# Tuning a nanobody against a DUF1573 domain

The starting design is a nanobody (VHH) modelled against a DUF1573 domain-containing protein from Bacteroidota, where it lies across several loops and a short stretch of strand. All structures and binding outcomes here come from computation, not measurement.

Target sequence: MDFNNNADQMEAAATPEFSGPTTSISFTKTNHDFGTLKEGIRVNEKFKFTNTGSEPLIITNAKGSCGCTVPDYPRNPIPPGGTGEIVVEYNSTNRSGNVTNTVTITANTQPAETTLRISANVVKES

Starting nanobody: QVQLVESGGGLVQPGGSLRLSCAASGSILNILWKGWYRQAPGKQRELVAHITQGGETYYADSVKGRFTISRDNAKNTVYLQMNSLKPEDTAVYYCNEWRLKRDPKDPGKPKLYWSWGQGTQVTVSS

Here is the predicted structure of the unmutated complex.
Amino acid sequence: MDFNNNADQMEAAATPEFSGPTTSISFTKTNHDFGTLKEGIRVNEKFKFTNTGSEPLIITNAKGSCGCTVPDYPRNPIPPGGTGEIVVEYNSTNRSGNVTNTVTITANTQPAETTLRISANVVKES
Amino acid sequence: QVQLVESGGGLVQPGGSLRLSCAASGSILNILWKGWYRQAPGKQRELVAHITQGGETYYADSVKGRFTISRDNAKNTVYLQMNSLKPEDTAVYYCNEWRLKRDPKDPGKPKLYWSWGQGTQVTVSS
Repeated sequence: MDFNNNADQMEAAATPEFSGPTTSISFTKTNHDFGTLKEGIRVNEKFKFTNTGSEPLIITNAKGSCGCTVPDYPRNPIPPGGTGEIVVEYNSTNRSGNVTNTVTITANTQPAETTLRISANVVKES
Repeated sequence: QVQLVESGGGLVQPGGSLRLSCAASGSILNILWKGWYRQAPGKQRELVAHITQGGETYYADSVKGRFTISRDNAKNTVYLQMNSLKPEDTAVYYCNEWRLKRDPKDPGKPKLYWSWGQGTQVTVSS
């Protein structure tokens, strides 16, 4: 950490994203297969993680690759050794066949982005 | 803009106590977290304690049971009560704040900012 940074130097236009202290995040899994799903349902899965570094872990965003994939993440910092969950909901409406979608987690880590993956085989009933 | 001003450092005998204060002035929006770091000569800085906006606290193992972080939101001030001080606690102590700012033009890519004070010297010596 550069101790010469202060509030006046941290204005949005002049301050680099994630140039401060970093930590590390470890997920117990980064992939989940929902298997065969009917079209038109909602399912979810929790992706558990641990802050394995020595700084607070701050998740600043979580974004799905499509509107059908919606993540939820903790807004409070996670202390060193602390745990949390990313809850990912998948909506199979207007989908069919084998699908793979991602969730990108942005945090004060190196690298700043971590990718989670879900998959499913969506079938329509006739 | 935010200015952080630490006070309360000084020379104290082993087993003694000090209370550090960190007053924030200026615009203090979007604060996620306030904390204390310290840096001894020839060593890397380390996180000592933090308190979240919701009041959750964290302490480094080396200070648990001896140090207490607290805040007074009406005064925009965070405190570090340091009891049972040891020579190993000798360091410059820095107040720190983490802030999250979301750009209305790009709300999916928030920026994480941090602010530091100038530091206050704590010396534990007979």

Residues are numbered sequentially along each chain, not by an antibody scheme. The binder's W33, H50, T52 and Y58 cover a patch of target prolines: P56, P77, P79 and P80. Its framework residues Y37 and R45 engage target E55. In CDR3, W98 and L112 meet a hydrophobic surface formed by target F18, P21 and I58, while the middle of the loop reaches the target strand at T60 and N61.

Each candidate is made from the parent, the best design so far, and compared with it. All mutations are in the binder.

## 1. R102Y and L112F

Binder R102 hydrogen-bonds to target Y73 and the T60 backbone, while L112 rests against target F18 and I58. With both replaced by aromatics, predicted affinity is lower, and the parent stays.

The candidate has no reliable modelled placement. Losing the arginine's hydrogen bonds is a plausible cost, but either mutation could be responsible.

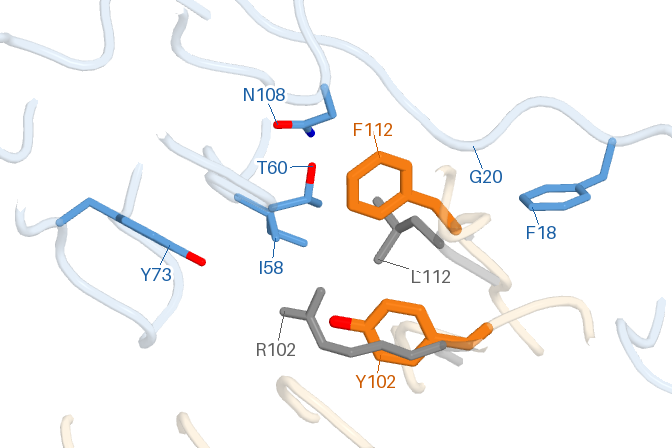
R102Y and L112F near target F18, I58, T60 and Y73, with old side chains gray, new ones orange and target residues blue. The close-ups each come from a single predicted structure, whose polar contacts are dashed; the discussion ignores those that don't recur across predictions.

## 2. W98F and K101F

Binder W98 contacts target P21 and I58, whereas K101 has no lasting partner. Predicted affinity is about the same, so neither mutation is kept.

In a shifted pose, F98 retains only target I58, and F101 remains unengaged. The salt bridge from binder R45 to target E55 disappears, among other rearrangements. A smaller aromatic ring seems tolerable at 98.

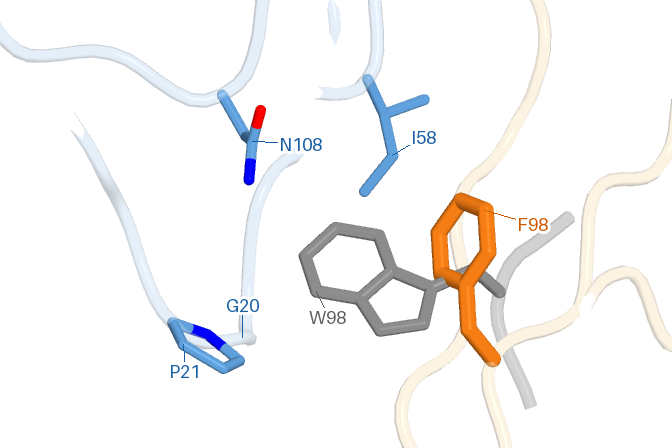
W98F beside target G20, P21 and I58.

## 3. G108N and P110G

The backbone of binder G108 hydrogen-bonds to target N61, and P110 leans on target T60 and N61. The pair is predicted to strengthen binding, and this candidate becomes the parent.

The pose adjusts so that binder N108 hydrogen-bonds to target R75 and makes a backbone hydrogen bond with target Y73. Binder G110 pairs backbone to backbone with target T60. Glycine has the amide hydrogen that proline lacks, which may help CDR3 settle along the strand, though the two contributions cannot be separated.

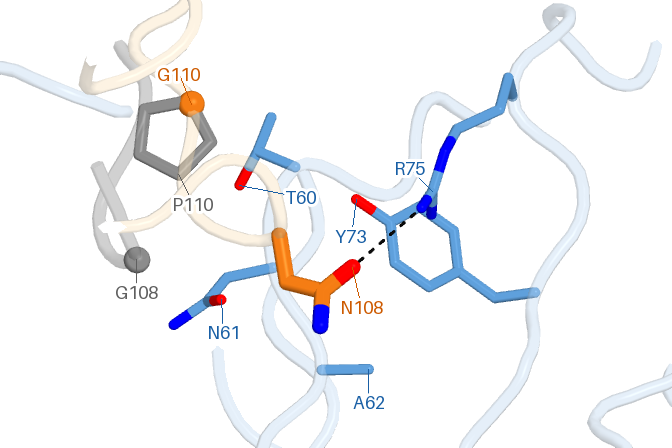
G108N and P110G near target T60, N61, Y73 and R75, with the old binder overlaid on the new pose.

## 4. L112F and Y113D

Binder L112 now contacts target F18, I58 and T60, and Y113 grazes target E11. Predicted affinity is lower, and the mutations are dropped.

No dependable pose emerges. Phenylalanine may fit the leucine's site less well, or aspartate may repel target E11.

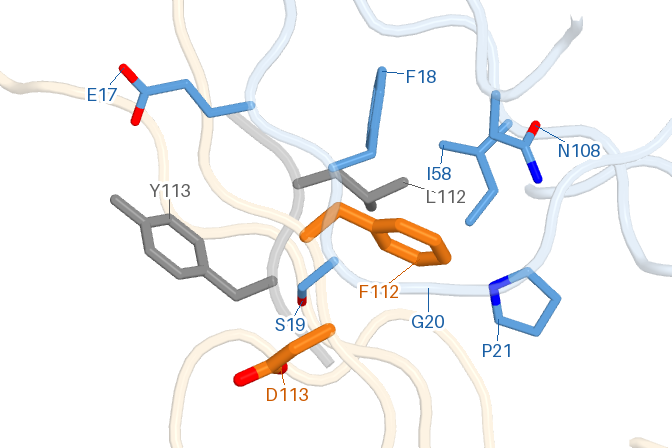
L112F and Y113D near target E17, F18 and I58.

## 5. T52R

Binder T52, in CDR2, only brushes target P77. Arginine here is predicted to weaken binding greatly, so threonine stays.

The complex cannot be modelled with confidence, but this single mutation shows that a light contact need not mean spare room. A long, positive side chain may crowd the target loop or be repelled by target R75.

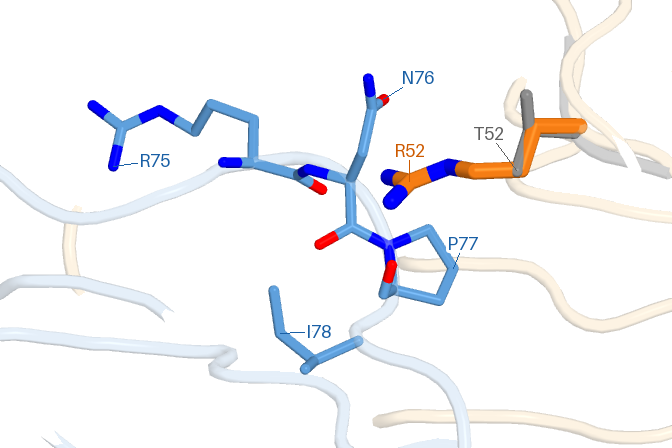
T52R near target R75, N76 and P77, with the variant overlaid on the parent's pose.

## 6. Y58I and G110K

Binder Y58 lies against target P79 and P80, and G110 makes the backbone bond to target T60. Predicted affinity is far lower, and the parent is retained.

The new contacts are uncertain. Aromatic faces pair well with proline rings, an interaction isoleucine cannot offer, and lysine may disturb a backbone shape that glycine permits. Either could explain the loss.

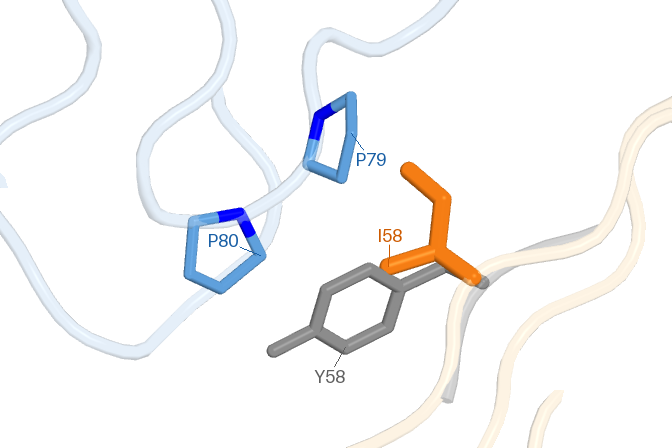
Y58I beside target P79 and P80, with the variant overlaid on the parent's pose.

## 7. G110Q and Y113K

This candidate replaces binder G110, bonded to target T60, and Y113, at the edge of target E11. The combination is predicted to weaken binding and is set aside.

K113 now rests on target E11, but Q110 only skims target T60, without the backbone bond. The shifted pose also loses the hydrogen bonds from binder R102 to target Y73 and from binder N108 to target R75. That network probably matters more than the added peripheral contact.

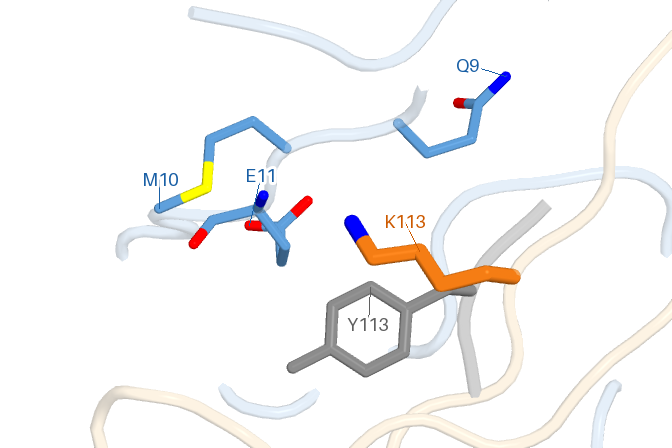
Y113K beside target Q9, M10 and E11.

## 8. T52K and L112F

Binder T52 sits lightly on target P77, while L112 nestles among target F18, I58 and T60. Predicted affinity is much lower, leaving the parent in place.

No trustworthy pose is found. The resemblance to T52R suggests that long, positive residues suit position 52 poorly, although L112F may share the blame.

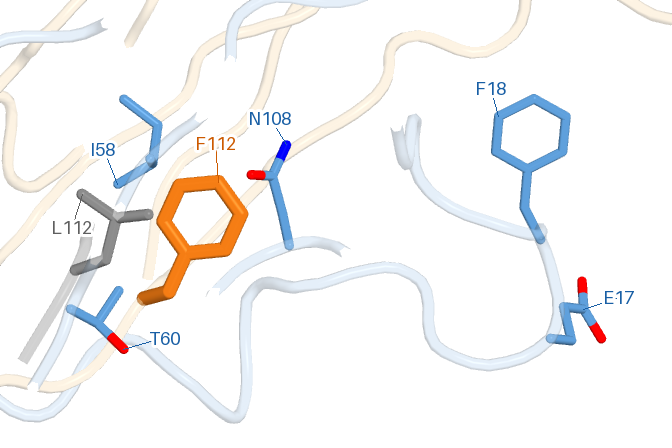
L112F among target F18, I58 and T60.

## 9. P107S and W114F

Binder P107 has no consistent target contact, and W114 lies along target E11, S19 and G20. Predicted affinity is higher, and both mutations pass into the parent.

After a shift in pose, F114 contacts target F18, G20 and P21, while S107 just reaches target Y73 and R75. The smaller ring may suit this hydrophobic surface, and removing proline may relax CDR3. Neither effect is isolated.

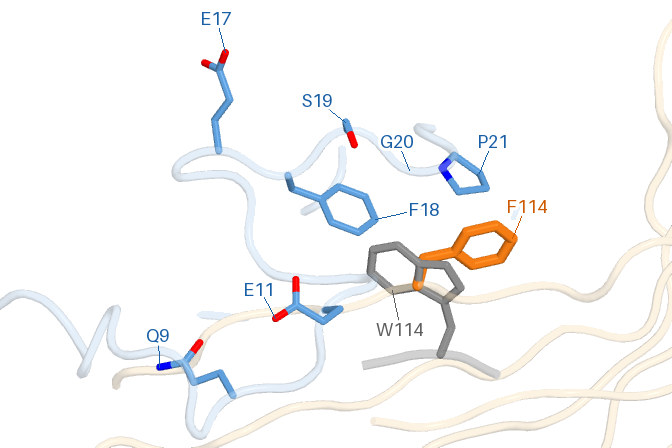
W114F near target E11, F18, S19, G20 and P21.

## 10. W33L

Binder W33, in CDR1, presses against target P56 and P77. Leucine is predicted to strengthen binding substantially and is carried forward.

L33 touches the same prolines, so the contacts alone do not explain the gain. The pose does move, and a smaller hydrophobic side chain may let the surrounding surfaces fit together better.

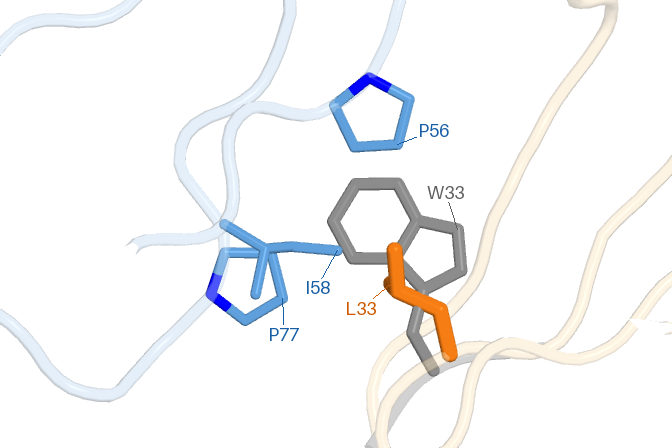
W33L beside target P56, I58 and P77.

## 11. W98Y and K109R

In this parent, binder W98 spans target F18, P21, P56 and I58, and K109 contacts target N61. Predicted affinity is essentially unchanged, and the parent stands.

Both new residues keep those partners despite a shift in pose, although R109 also approaches the like-charged target K63. Tyrosine appears able to cover much the same surface as tryptophan.

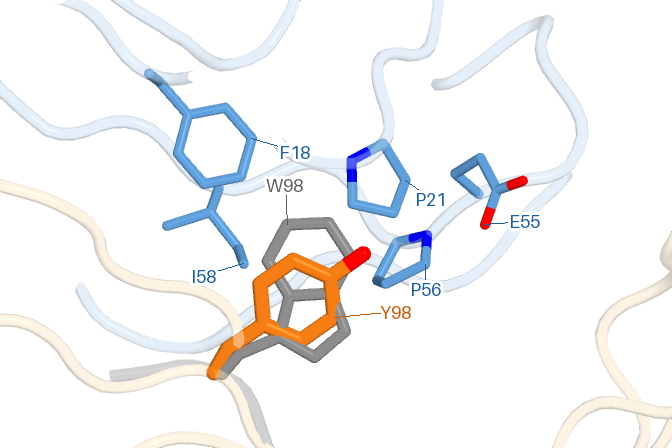
W98Y among target F18, P21, P56 and I58, with the old binder overlaid on the new pose.

## 12. L112W and Y113M

Binder L112 fits among the target's F18, I58, T60 and N108, while Y113 has a glancing contact with target F18. These mutations are predicted to weaken binding sharply and are discarded.

W112 reaches only target G20 and T60, and M113 has no stable partner. The binder moves, gaining contacts at target A62 and Y73, but its W98 and F114 both lose target F18. Tryptophan is probably too bulky here and disrupts the hydrophobic cluster.

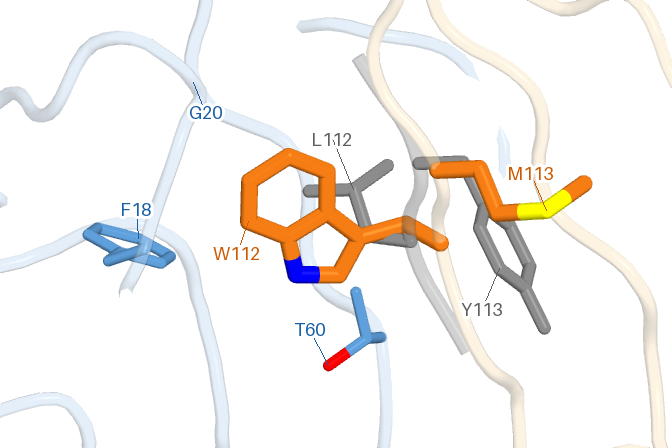
L112W and Y113M near target F18, G20 and T60, with the old binder overlaid on the new pose.

## 13. W98T and L100T

Binder W98 covers target F18, P21, P56 and I58, and L100 meets target T60. With threonine at both positions, predicted affinity is lower, so the parent is kept.

T98 scarcely reaches target I58, and T100 loses steady contact. As the pose changes, binder L112 and F114 also leave target F18. Short, polar side chains likely leave this surface underfilled.

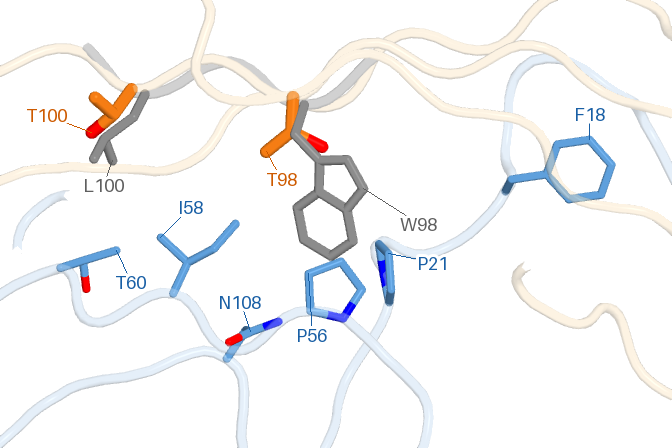
W98T and L100T near target F18, P21, P56, I58 and T60.

## 14. Y58W and K109Q

Binder Y58 faces target P79 and P80, and K109 lies beside target N61. Predicted affinity holds about level, and the candidate is not adopted.

Both replacements preserve those contacts, suggesting that another aromatic serves at 58 and that charge is dispensable at 109. Added contacts elsewhere, including the salt bridge from binder R45 to target E55, bring no clear net benefit.

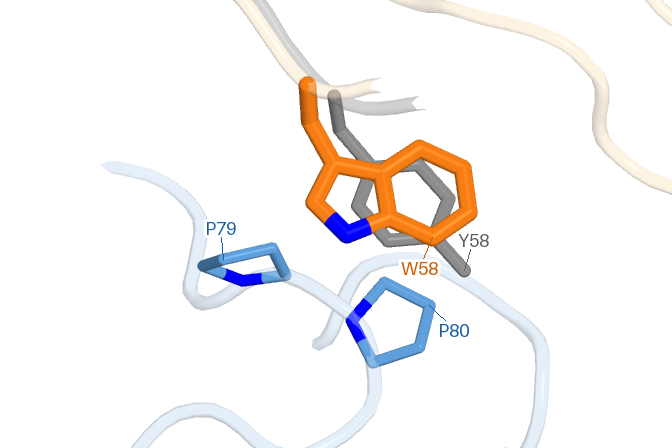
Y58W against target P79 and P80.

## 15. Y58G and L112F

The mutations replace binder Y58, on target P79 and P80, and L112, among the target's F18, I58, T60 and N108. Predicted affinity is far lower, and neither is retained.

G58 has no steady target contact, whereas F112 keeps the leucine's partners. In the altered pose, binder L47 trades target P80 for E55 and P56, and binder W98 loses target F18. Uncovering the prolines is a likely cost, though F112 may also displace its neighbors.

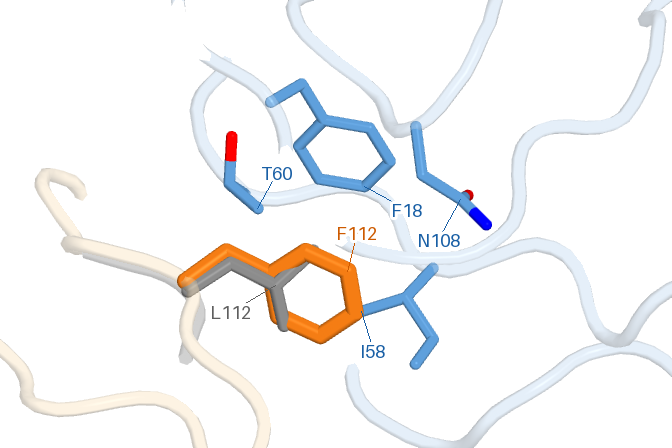
L112F among target F18, I58, T60 and N108, with the old binder overlaid on the new pose.

## 16. K109R

Binder K109, which contacts target N61, is now mutated alone. Predicted affinity is much the same, so lysine remains.

R109 makes the same contact, suggesting that arginine's extra hydrogen-bonding capacity finds little use here.

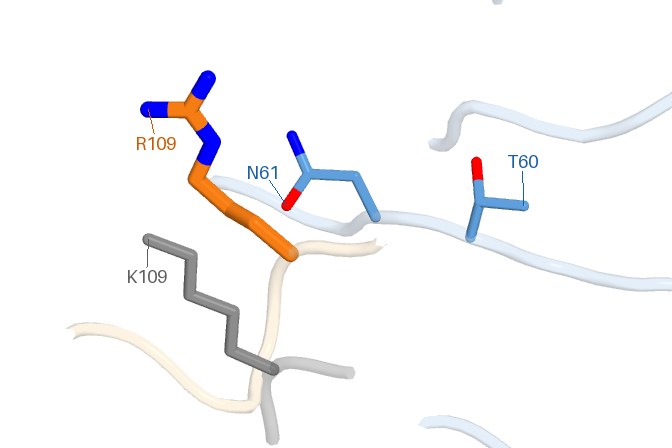
K109R beside target T60 and N61.

## The final design and what the target favors

The best design is candidate 10, carrying W33L, P107S, G108N, P110G and W114F. Its predicted affinity is far higher than the starting design's, and its interface is modelled with confidence.

Final nanobody: QVQLVESGGGLVQPGGSLRLSCAASGSILNILLKGWYRQAPGKQRELVAHITQGGETYYADSVKGRFTISRDNAKNTVYLQMNSLKPEDTAVYYCNEWRLKRDPKDSNKGKLYFSWGQGTQVTVSS

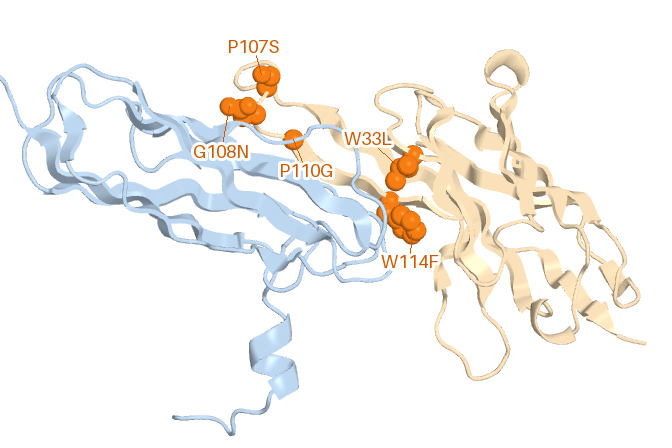
The final complex, with the target pale blue, the binder pale orange and side chains that differ from the start as orange spheres.

The predictions favor hydrophobic side chains of well-matched size. Over the target's prolines, that means leucine rather than tryptophan at binder position 33, the only gain traced to one mutation, and tyrosine or tryptophan at 58. Around target F18, P21 and I58, they favor an aromatic at binder position 98, leucine at 112 and phenylalanine at 114, the last introduced alongside S107.

At target T60, Y73 and R75, the predictions favor the hydrogen-bond network of binder R102, N108 and G110. Binder Y37 keeps its hydrogen bond to target E55, while binder position 109 accepts lysine, arginine or glutamine.

In the binder, they argue against long, positive residues at 52, loss of the ring at 58 or 98, replacement of G110, and aromatics at 112. Apart from T52R, these cautions rest on paired mutations, so each position's own share remains an inference.